# Editing an antibody Fv against the ribonuclease P protein component

The target is the ribonuclease P protein component from Bacteroidia.

Target sequence: MNRTFPKSEHLYGIKTIERLYNQGSVFVSYPFRVVYFMVEDKTESVPVRAMVSVSKRKFKNAVDRNRIKRLMRETYRLNKSRLIEFIRENDLNVHLAFQYISDEIISFAEMNSKMEKALDKLIKIISVKVKNIDEIG

Starting Fv, numbered sequentially along each chain: VH: EVQLQQSGAELVRPGASVKLSCKASGYVFTDNQMHWVKQTPVHGLEWIGAIFPDDGHTVYNQKFKGKATLTADISSTTAYMELRSLTSEDSAVYFCISQDSSGTSDYWGQGTTLTVSS VL: DIVMTQSPSSLAVSAGEKVTLSCKSSQSFDGIFELFRILAWYQQKPGLSPTLLIYWLSRRASGVPDRFTGSGSGTDFTLTITSVQAEDLAVYYCKQYDAKYTFGGGTKLEIK

Co-folded model of the target and the binder:
Amino acid sequence: MNRTFPKSEHLYGIKTIERLYNQGSVFVSYPFRVVYFMVEDKTESVPVRAMVSVSKRKFKNAVDRNRIKRLMRETYRLNKSRLIEFIRENDLNVHLAFQYISDEIISFAEMNSKMEKALDKLIKIISVKVKNIDEIG
Amino acid sequence: EVQLQQSGAELVRPGASVKLSCKASGYVFTDNQMHWVKQTPVHGLEWIGAIFPDDGHTVYNQKFKGKATLTADISSTTAYMELRSLTSEDSAVYFCISQDSSGTSDYWGQGTTLTVSS
Amino acid sequence: DIVMTQSPSSLAVSAGEKVTLSCKSSQSFDGIFELFRILAWYQQKPGLSPTLLIYWLSRRASGVPDRFTGSGSGTDFTLTITSVQAEDLAVYYCKQYDAKYTFGGGTKLEIK
Repeated sequence: MNRTFPKSEHLYGIKTIERLYNQGSVFVSYPFRVVYFMVEDKTESVPVRAMVSVSKRKFKNAVDRNRIKRLMRETYRLNKSRLIEFIRENDLNVHLAFQYISDEIISFAEMNSKMEKALDKLIKIISVKVKNIDEIG
Repeated sequence: EVQLQQSGAELVRPGASVKLSCKASGYVFTDNQMHWVKQTPVHGLEWIGAIFPDDGHTVYNQKFKGKATLTADISSTTAYMELRSLTSEDSAVYFCISQDSSGTSDYWGQGTTLTVSS
Repeated sequence: DIVMTQSPSSLAVSAGEKVTLSCKSSQSFDGIFELFRILAWYQQKPGLSPTLLIYWLSRRASGVPDRFTGSGSGTDFTLTITSVQAEDLAVYYCKQYDAKYTFGGGTKLEIK
């Protein structure tokens, strides 16, 4: 099982990120605000591209922000397989961001559990959207 | 469809505690966040905190830490707010609010009037 | 903590007029991380519970008429009503959300 988080799966580029935040959908699965956008361009090389972010307003110490980001990326890497499989099976492409909205730094074990829950919720939400598109279309 | 039924008006003495309830129906209780808000003529709307019923996690406005305790009972689809050490400043209308996880819709209860009087 | 300041505290206008209600935050929502809009507007008619008008800065909630428009950036946010109707008599609140909520003090709108 490949548990890497390679550069090809990273979301980057100012216009791409601006589109995600301006046109994307959002939900909260504490401690994350999850922003996602279902991309219509079928030339994407991977099913999911993802990023993480931590507010400078809430965490003024860069060491703390970097620690939170590392925990988020690590737990994403460990839990992404079910999401990626679901997105690929439905012939979709998704851009994804996790915003950390807690005032506290949580443990790896808690972060891992919360990341799994957030990804399962994302799958459920997209599954409903795909079903509605098929019924309309 | 979605309905939040709050407990009735309360008249209590200073120093007492009160537990307000909010019965939810018409949606999957664990899918939404339950928020509580205080309303007074002087301060308008003040957010107290929220509970995520699926795992019981709570977030509080710092002003209300130690004053309010939020709990939820999944089996009865009811959220609770306990207010302790009541003073006349706690006299207000209190709302519960069910917010979907996307923040695109919310549903407000009818409000519970609390009067703290000696 | 973020403070949300609304102005004016009250106003009265004639039906059909355009109004703009102001909401200002004590801190900027800065950078690309904070580009996501976390501002909402609520309407509270006399004797009723508040209802959601605008979420995510500019999106109208279900059933909200086109005459209601939310906008803003940085620290300055507005609710615009392009043709005020008698039924718009209410107090309007802005709210920011970033895991914790903060409401503005409200603006009372009256129709002459």

All structures and binding effects described here are computed, not measured.

## Leucine in place of VH Phe52

The binder with leucine in place of VH Phe52 is predicted to be a far weaker hit than the working design, initially the starting Fv. This CDR-H2 phenylalanine rests against target Val28 and Tyr30, whereas the variant has no reliable pose. Leucine is also hydrophobic, but probably cannot replace the ring's broad, flat face.

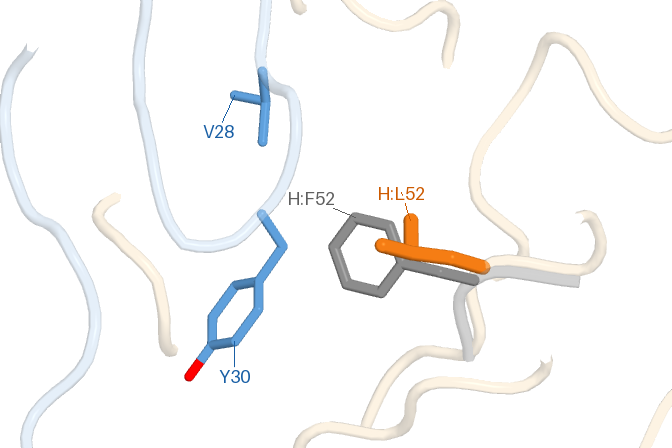
Leucine (orange) in place of VH Phe52 (gray), with target Val28 and Tyr30 (blue). Throughout, dashed lines are the polar contacts of just the one model drawn; only those that persist from model to model count as bonds in the text.

## Valine in place of VH Ser101

The model suggests that valine in place of VH Ser101 leaves affinity much lower than before. In CDR-H3, serine pairs backbone to backbone with target Val28 and hydrogen-bonds to Lys121. The variant cannot be placed confidently; a branched, nonpolar side chain may fit poorly beside the target's strand and lysine.

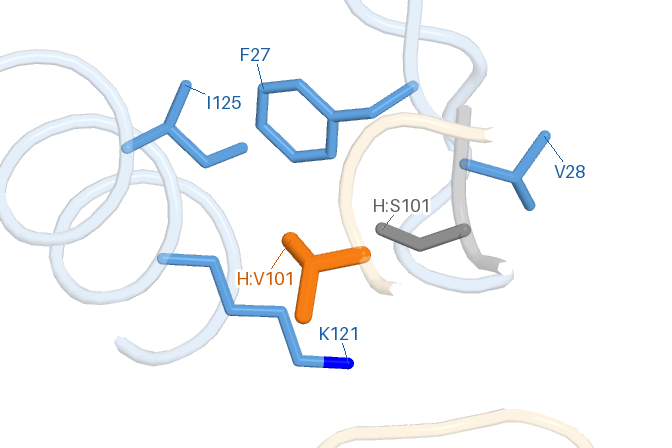
Valine in place of VH Ser101, with target Phe27, Val28 and Lys121.

## Histidine in place of VL Asp98

The sequence containing histidine in place of VL Asp98 is predicted to bind more loosely. This CDR-L3 aspartate forms salt bridges with target Arg33, Arg57 and Lys58. Histidine offers only a backbone hydrogen bond to Arg33. Although VL Phe33 gains contact with target Tyr21, that apparently cannot offset losing a negative charge in this basic patch.

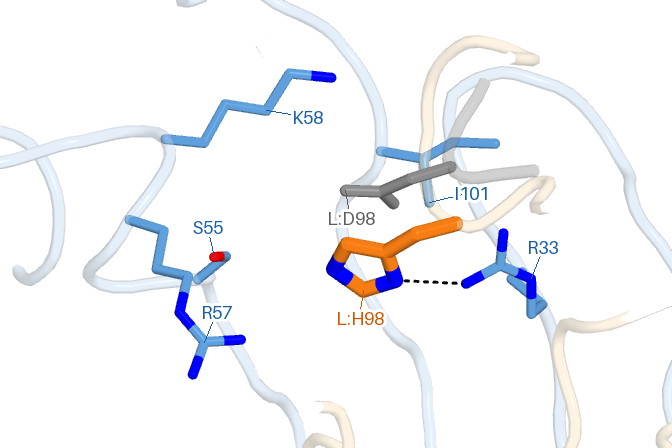
Histidine in place of VL Asp98, with target Arg33, Arg57 and Lys58.

## Serine, asparagine and valine in place of VH Asp31, VH Asp55 and VL Phe29

Under these edits together, computed affinity goes down sharply, and no dependable pose emerges. In the working design, VH Asp31 pairs with target Lys124, VH Asp55 pairs with Lys114 and Lys117, and VL Phe29 grazes Arg57. Removing acids that face lysines is a plausible cause, though no edit is isolated.

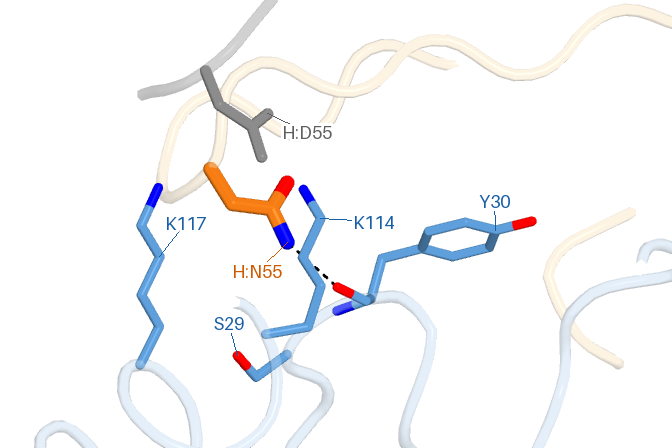
Asparagine in place of VH Asp55, with target Lys114 and Lys117.

## Leucine in place of VH Gln33

The variant with leucine in place of VH Gln33 is likely to bind far less avidly than the working design. The CDR-H1 glutamine only brushes target Val28, and the variant's pose is uncertain, so the contacts do not explain the drop.

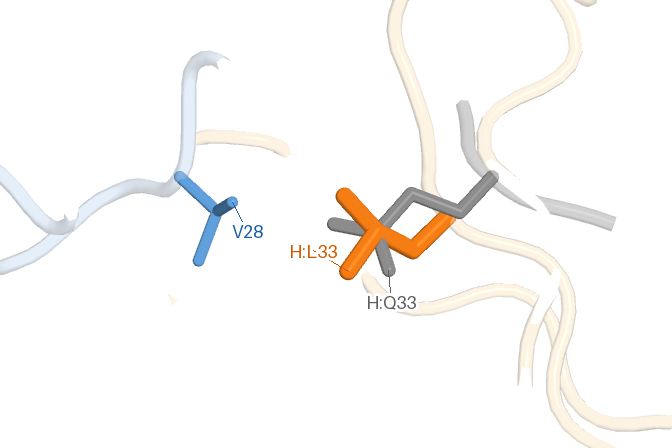
Leucine in place of VH Gln33, with target Val28.

## Asparagines in place of VH Phe52 and Ser101, leucine in place of VL Phe36

In this variant, predicted recognition of the target is much poorer, with no trustworthy pose. The edits remove the rings that lie against target Val28 and Tyr30 (VH Phe52) and Tyr21 and Arg33 (VL Phe36), and replace the serine bonded to Lys121. Lost aromatic packing could be responsible, but the effects cannot be separated.

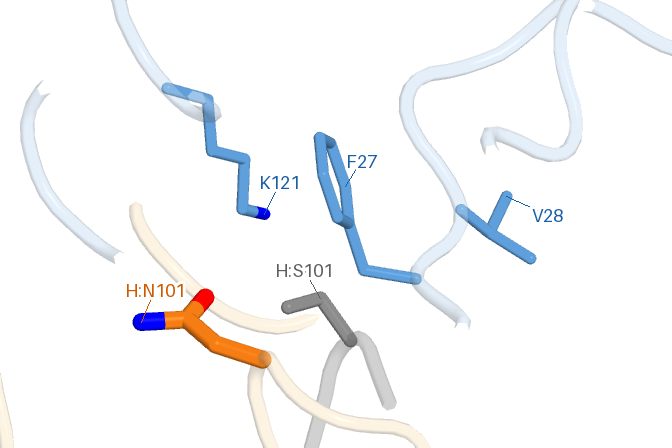
Asparagine in place of VH Ser101, overlaid on the earlier design's pose, with target Phe27, Val28 and Lys121.

## Alanine, aspartate and tyrosine in place of VH Asp54, VH Ser102 and VL Phe33

The binder with these edits is a far weaker predicted hit, and its placement is unresolved. Beforehand, VH Asp54 forms a salt bridge with target Lys117, and VH Ser102 hydrogen-bonds to the Val26 backbone. VL Phe33 touches target Ser53 and makes a backbone hydrogen bond to Gln99. Disturbing any of these could matter.

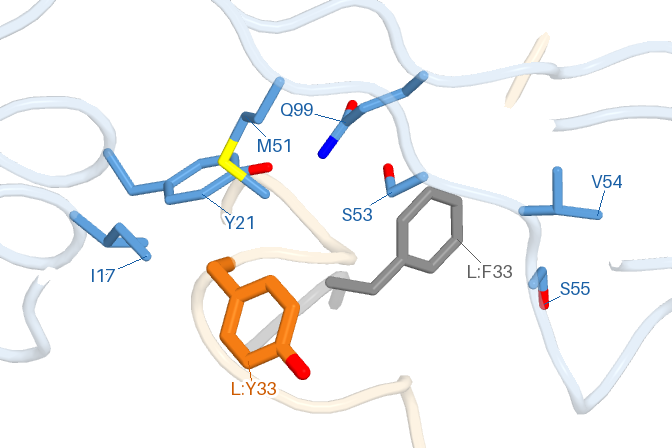
Tyrosine in place of VL Phe33, with target residues including Tyr21, Ser53 and Gln99.

## Glutamate in place of VH Asp55

The model suggests that glutamate in place of VH Asp55 leaves affinity about where it was. The longer acid keeps the salt bridges to target Lys114 and Lys117, whose flexible side chains can presumably adjust. The working design retains aspartate.

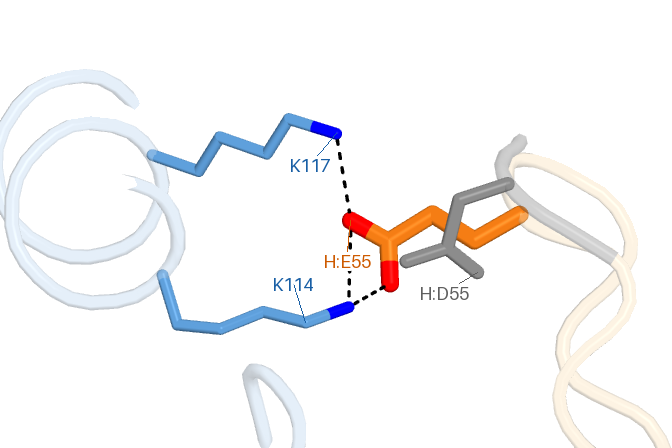
Glutamate in place of VH Asp55, with target Lys114 and Lys117.

## Threonine in place of VL Ile32

The sequence containing threonine in place of VL Ile32 is expected to bind about as tightly as before. Packing against target Ile17 gives way to glancing contact with Ile17 and Tyr21, while VL Gln27 gains a hydrogen bond to target Arg57. These shifts may cancel, and the working design is still the starting Fv.

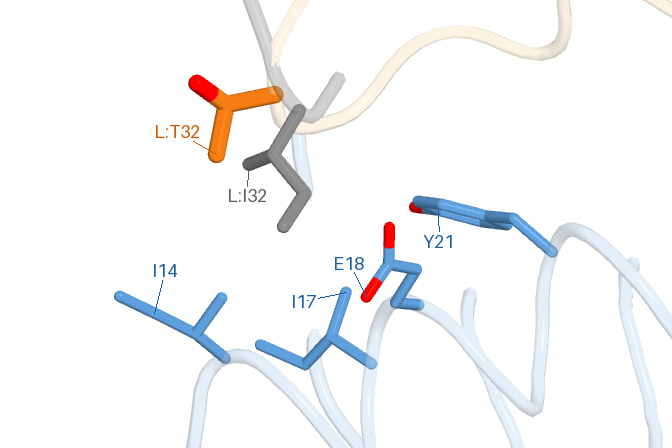
Threonine in place of VL Ile32, with target residues including Ile17 and Tyr21.

## Glycine in place of VL Ala99

Under glycine in place of VL Ala99, predicted affinity goes up, and the edit joins the working design. Alanine leans on target Ile101, whereas glycine only skims Tyr30, Lys58 and Ile101. VL Tyr97 now packs against target Ile101, although VL Asp98 loses its salt bridge to Arg33. Removing the methyl group may let CDR-L3 settle more favorably.

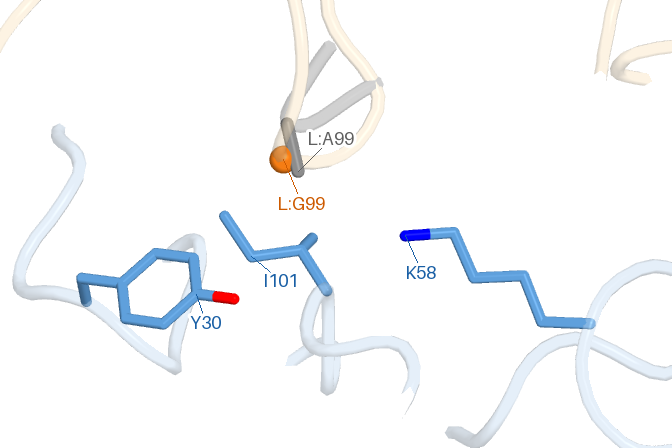
Glycine in place of VL Ala99, with target Tyr30, Lys58 and Ile101.

## Glycine in place of VL Asp98

The variant with glycine in place of VL Asp98 is likely to bind much less avidly than the working design, and lacks a credible pose. Aspartate here lies against target Arg57 and Lys58, with a salt bridge to the former and a backbone hydrogen bond to the latter. Glycine removes both charge and side-chain packing.

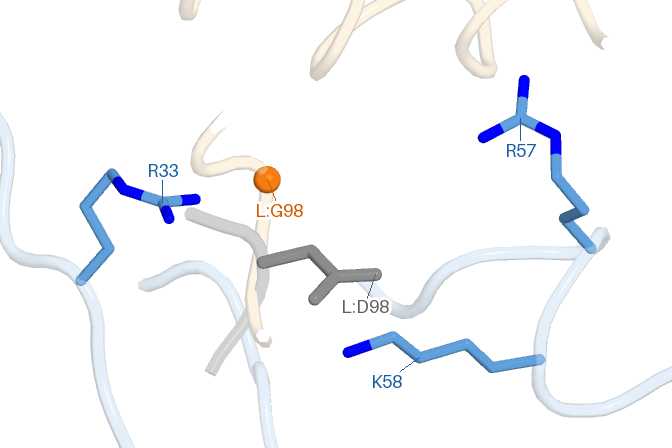
Glycine in place of VL Asp98, with target Arg33, Arg57 and Lys58.

## Tyrosine in place of VL Asp98

In the variant with tyrosine in place of VL Asp98, modelled recognition is far poorer, again without a secure pose. A neutral ring cannot form the salt bridge to target Arg57. Since histidine, glycine and tyrosine all fare worse despite their different sizes, charge is probably what counts.

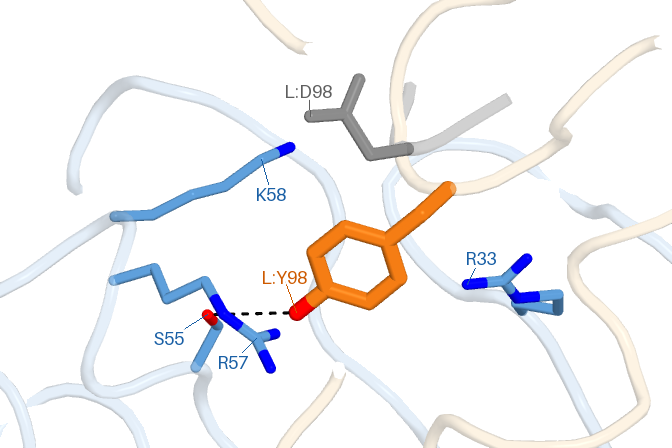
Tyrosine in place of VL Asp98, with target Arg33, Arg57 and Lys58.

## Leucine in place of VH Gly103

The binder with leucine in place of VH Gly103 is predicted to be a far stronger hit and becomes the working design. Glycine makes no consistent target contact, whereas leucine reaches from CDR-H3 to target Val28. Burying more of this hydrophobic strand residue probably supplies the gain.

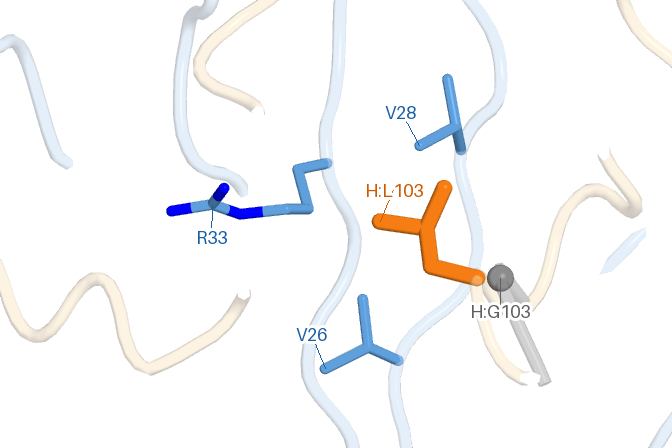
Leucine in place of VH Gly103, with target Val26, Val28 and Arg33.

## Asparagine in place of VH Ser101

The model suggests that asparagine in place of VH Ser101 leaves affinity roughly where it was, so serine stays. Asparagine preserves backbone pairing with target Val28 and packs against it, but loses the hydrogen bond to Lys121. That bond therefore seems dispensable in this background, and valine's earlier drop may owe more to its shape.

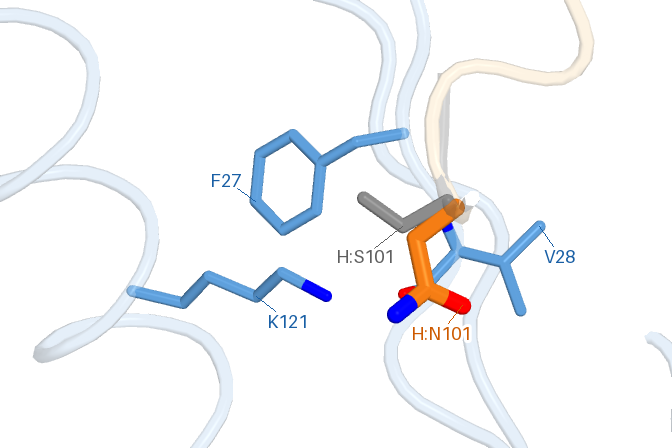
Asparagine in place of VH Ser101, with target Phe27, Val28 and Lys121.

## Leucine, phenylalanine and serine in place of VL Phe33, Arg37 and Ile38

The sequence containing these CDR-L1 edits is predicted to bind more tightly, and all are kept. VL Phe33, by now resting on target Ile17, gives way to a leucine that covers Ile17, Leu20 and Tyr21 and makes a backbone hydrogen bond to Gln99. VL Arg37 scarcely reaches target Tyr21, whereas phenylalanine packs against Tyr21, Ser25, Val26, Arg33 and Val35, with a backbone hydrogen bond to Arg33. VL Ser38 hydrogen-bonds to target Arg33, where isoleucine only packed.

Nearby, VL Phe29 gains packing on target Arg57, and VL Glu34 gains a salt bridge to Arg57 and a backbone hydrogen bond to Arg33. Fuller hydrophobic burial and less positive charge facing a basic target may both help, but no single edit can be credited.

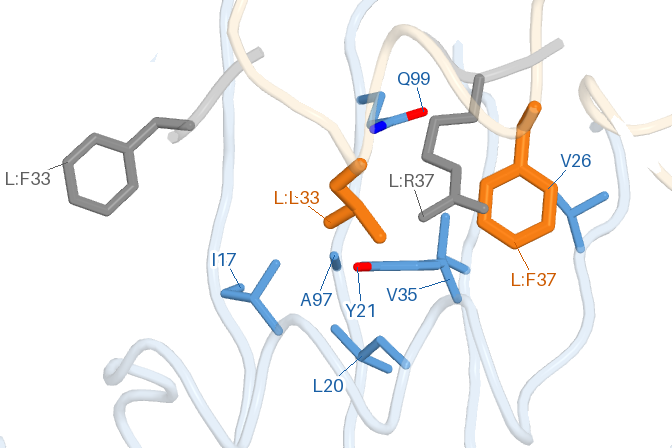
Leucine and phenylalanine in place of VL Phe33 and Arg37, with the old binder overlaid on the new pose and target residues including Ile17, Leu20, Tyr21 and Val35.

## What this target wants from a binder

The best design overall carries VH Leu103 and VL Leu33, Phe37, Ser38 and Gly99. It has a confidently modelled interface and is predicted to bind far better than the starting Fv.

Final sequence: VH: EVQLQQSGAELVRPGASVKLSCKASGYVFTDNQMHWVKQTPVHGLEWIGAIFPDDGHTVYNQKFKGKATLTADISSTTAYMELRSLTSEDSAVYFCISQDSSLTSDYWGQGTTLTVSS VL: DIVMTQSPSSLAVSAGEKVTLSCKSSQSFDGILELFFSLAWYQQKPGLSPTLLIYWLSRRASGVPDRFTGSGSGTDFTLTITSVQAEDLAVYYCKQYDGKYTFGGGTKLEIK

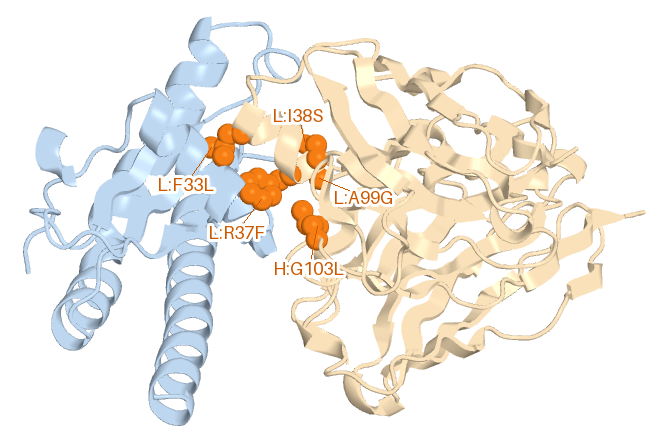
The final complex, with the target pale blue, the binder pale orange and side chains that differ from the start as orange spheres.

The predictions favor hydrophobic cover for target Val28 and Tyr30, with an aromatic ring at VH 52 and leucine at VH 103. They also favor VL Leu33, Phe37 and Ser38, as a set, against the target's helix around Tyr21 and the adjoining strands. Glycine suits VL 99, while serine or asparagine at VH 101 maintains backbone pairing with target Val28.

The target's basic patches appear to want acids: aspartate at VL 98 for Arg57 and Lys58, and aspartate or glutamate at VH 55 for Lys114 and Lys117. The predictions argue against neutral residues at VL 98, valine at VH 101, and leucine at VH 33 or 52. Keeping VH Asp31 and Asp54 also looks prudent, though each is replaced only alongside other edits.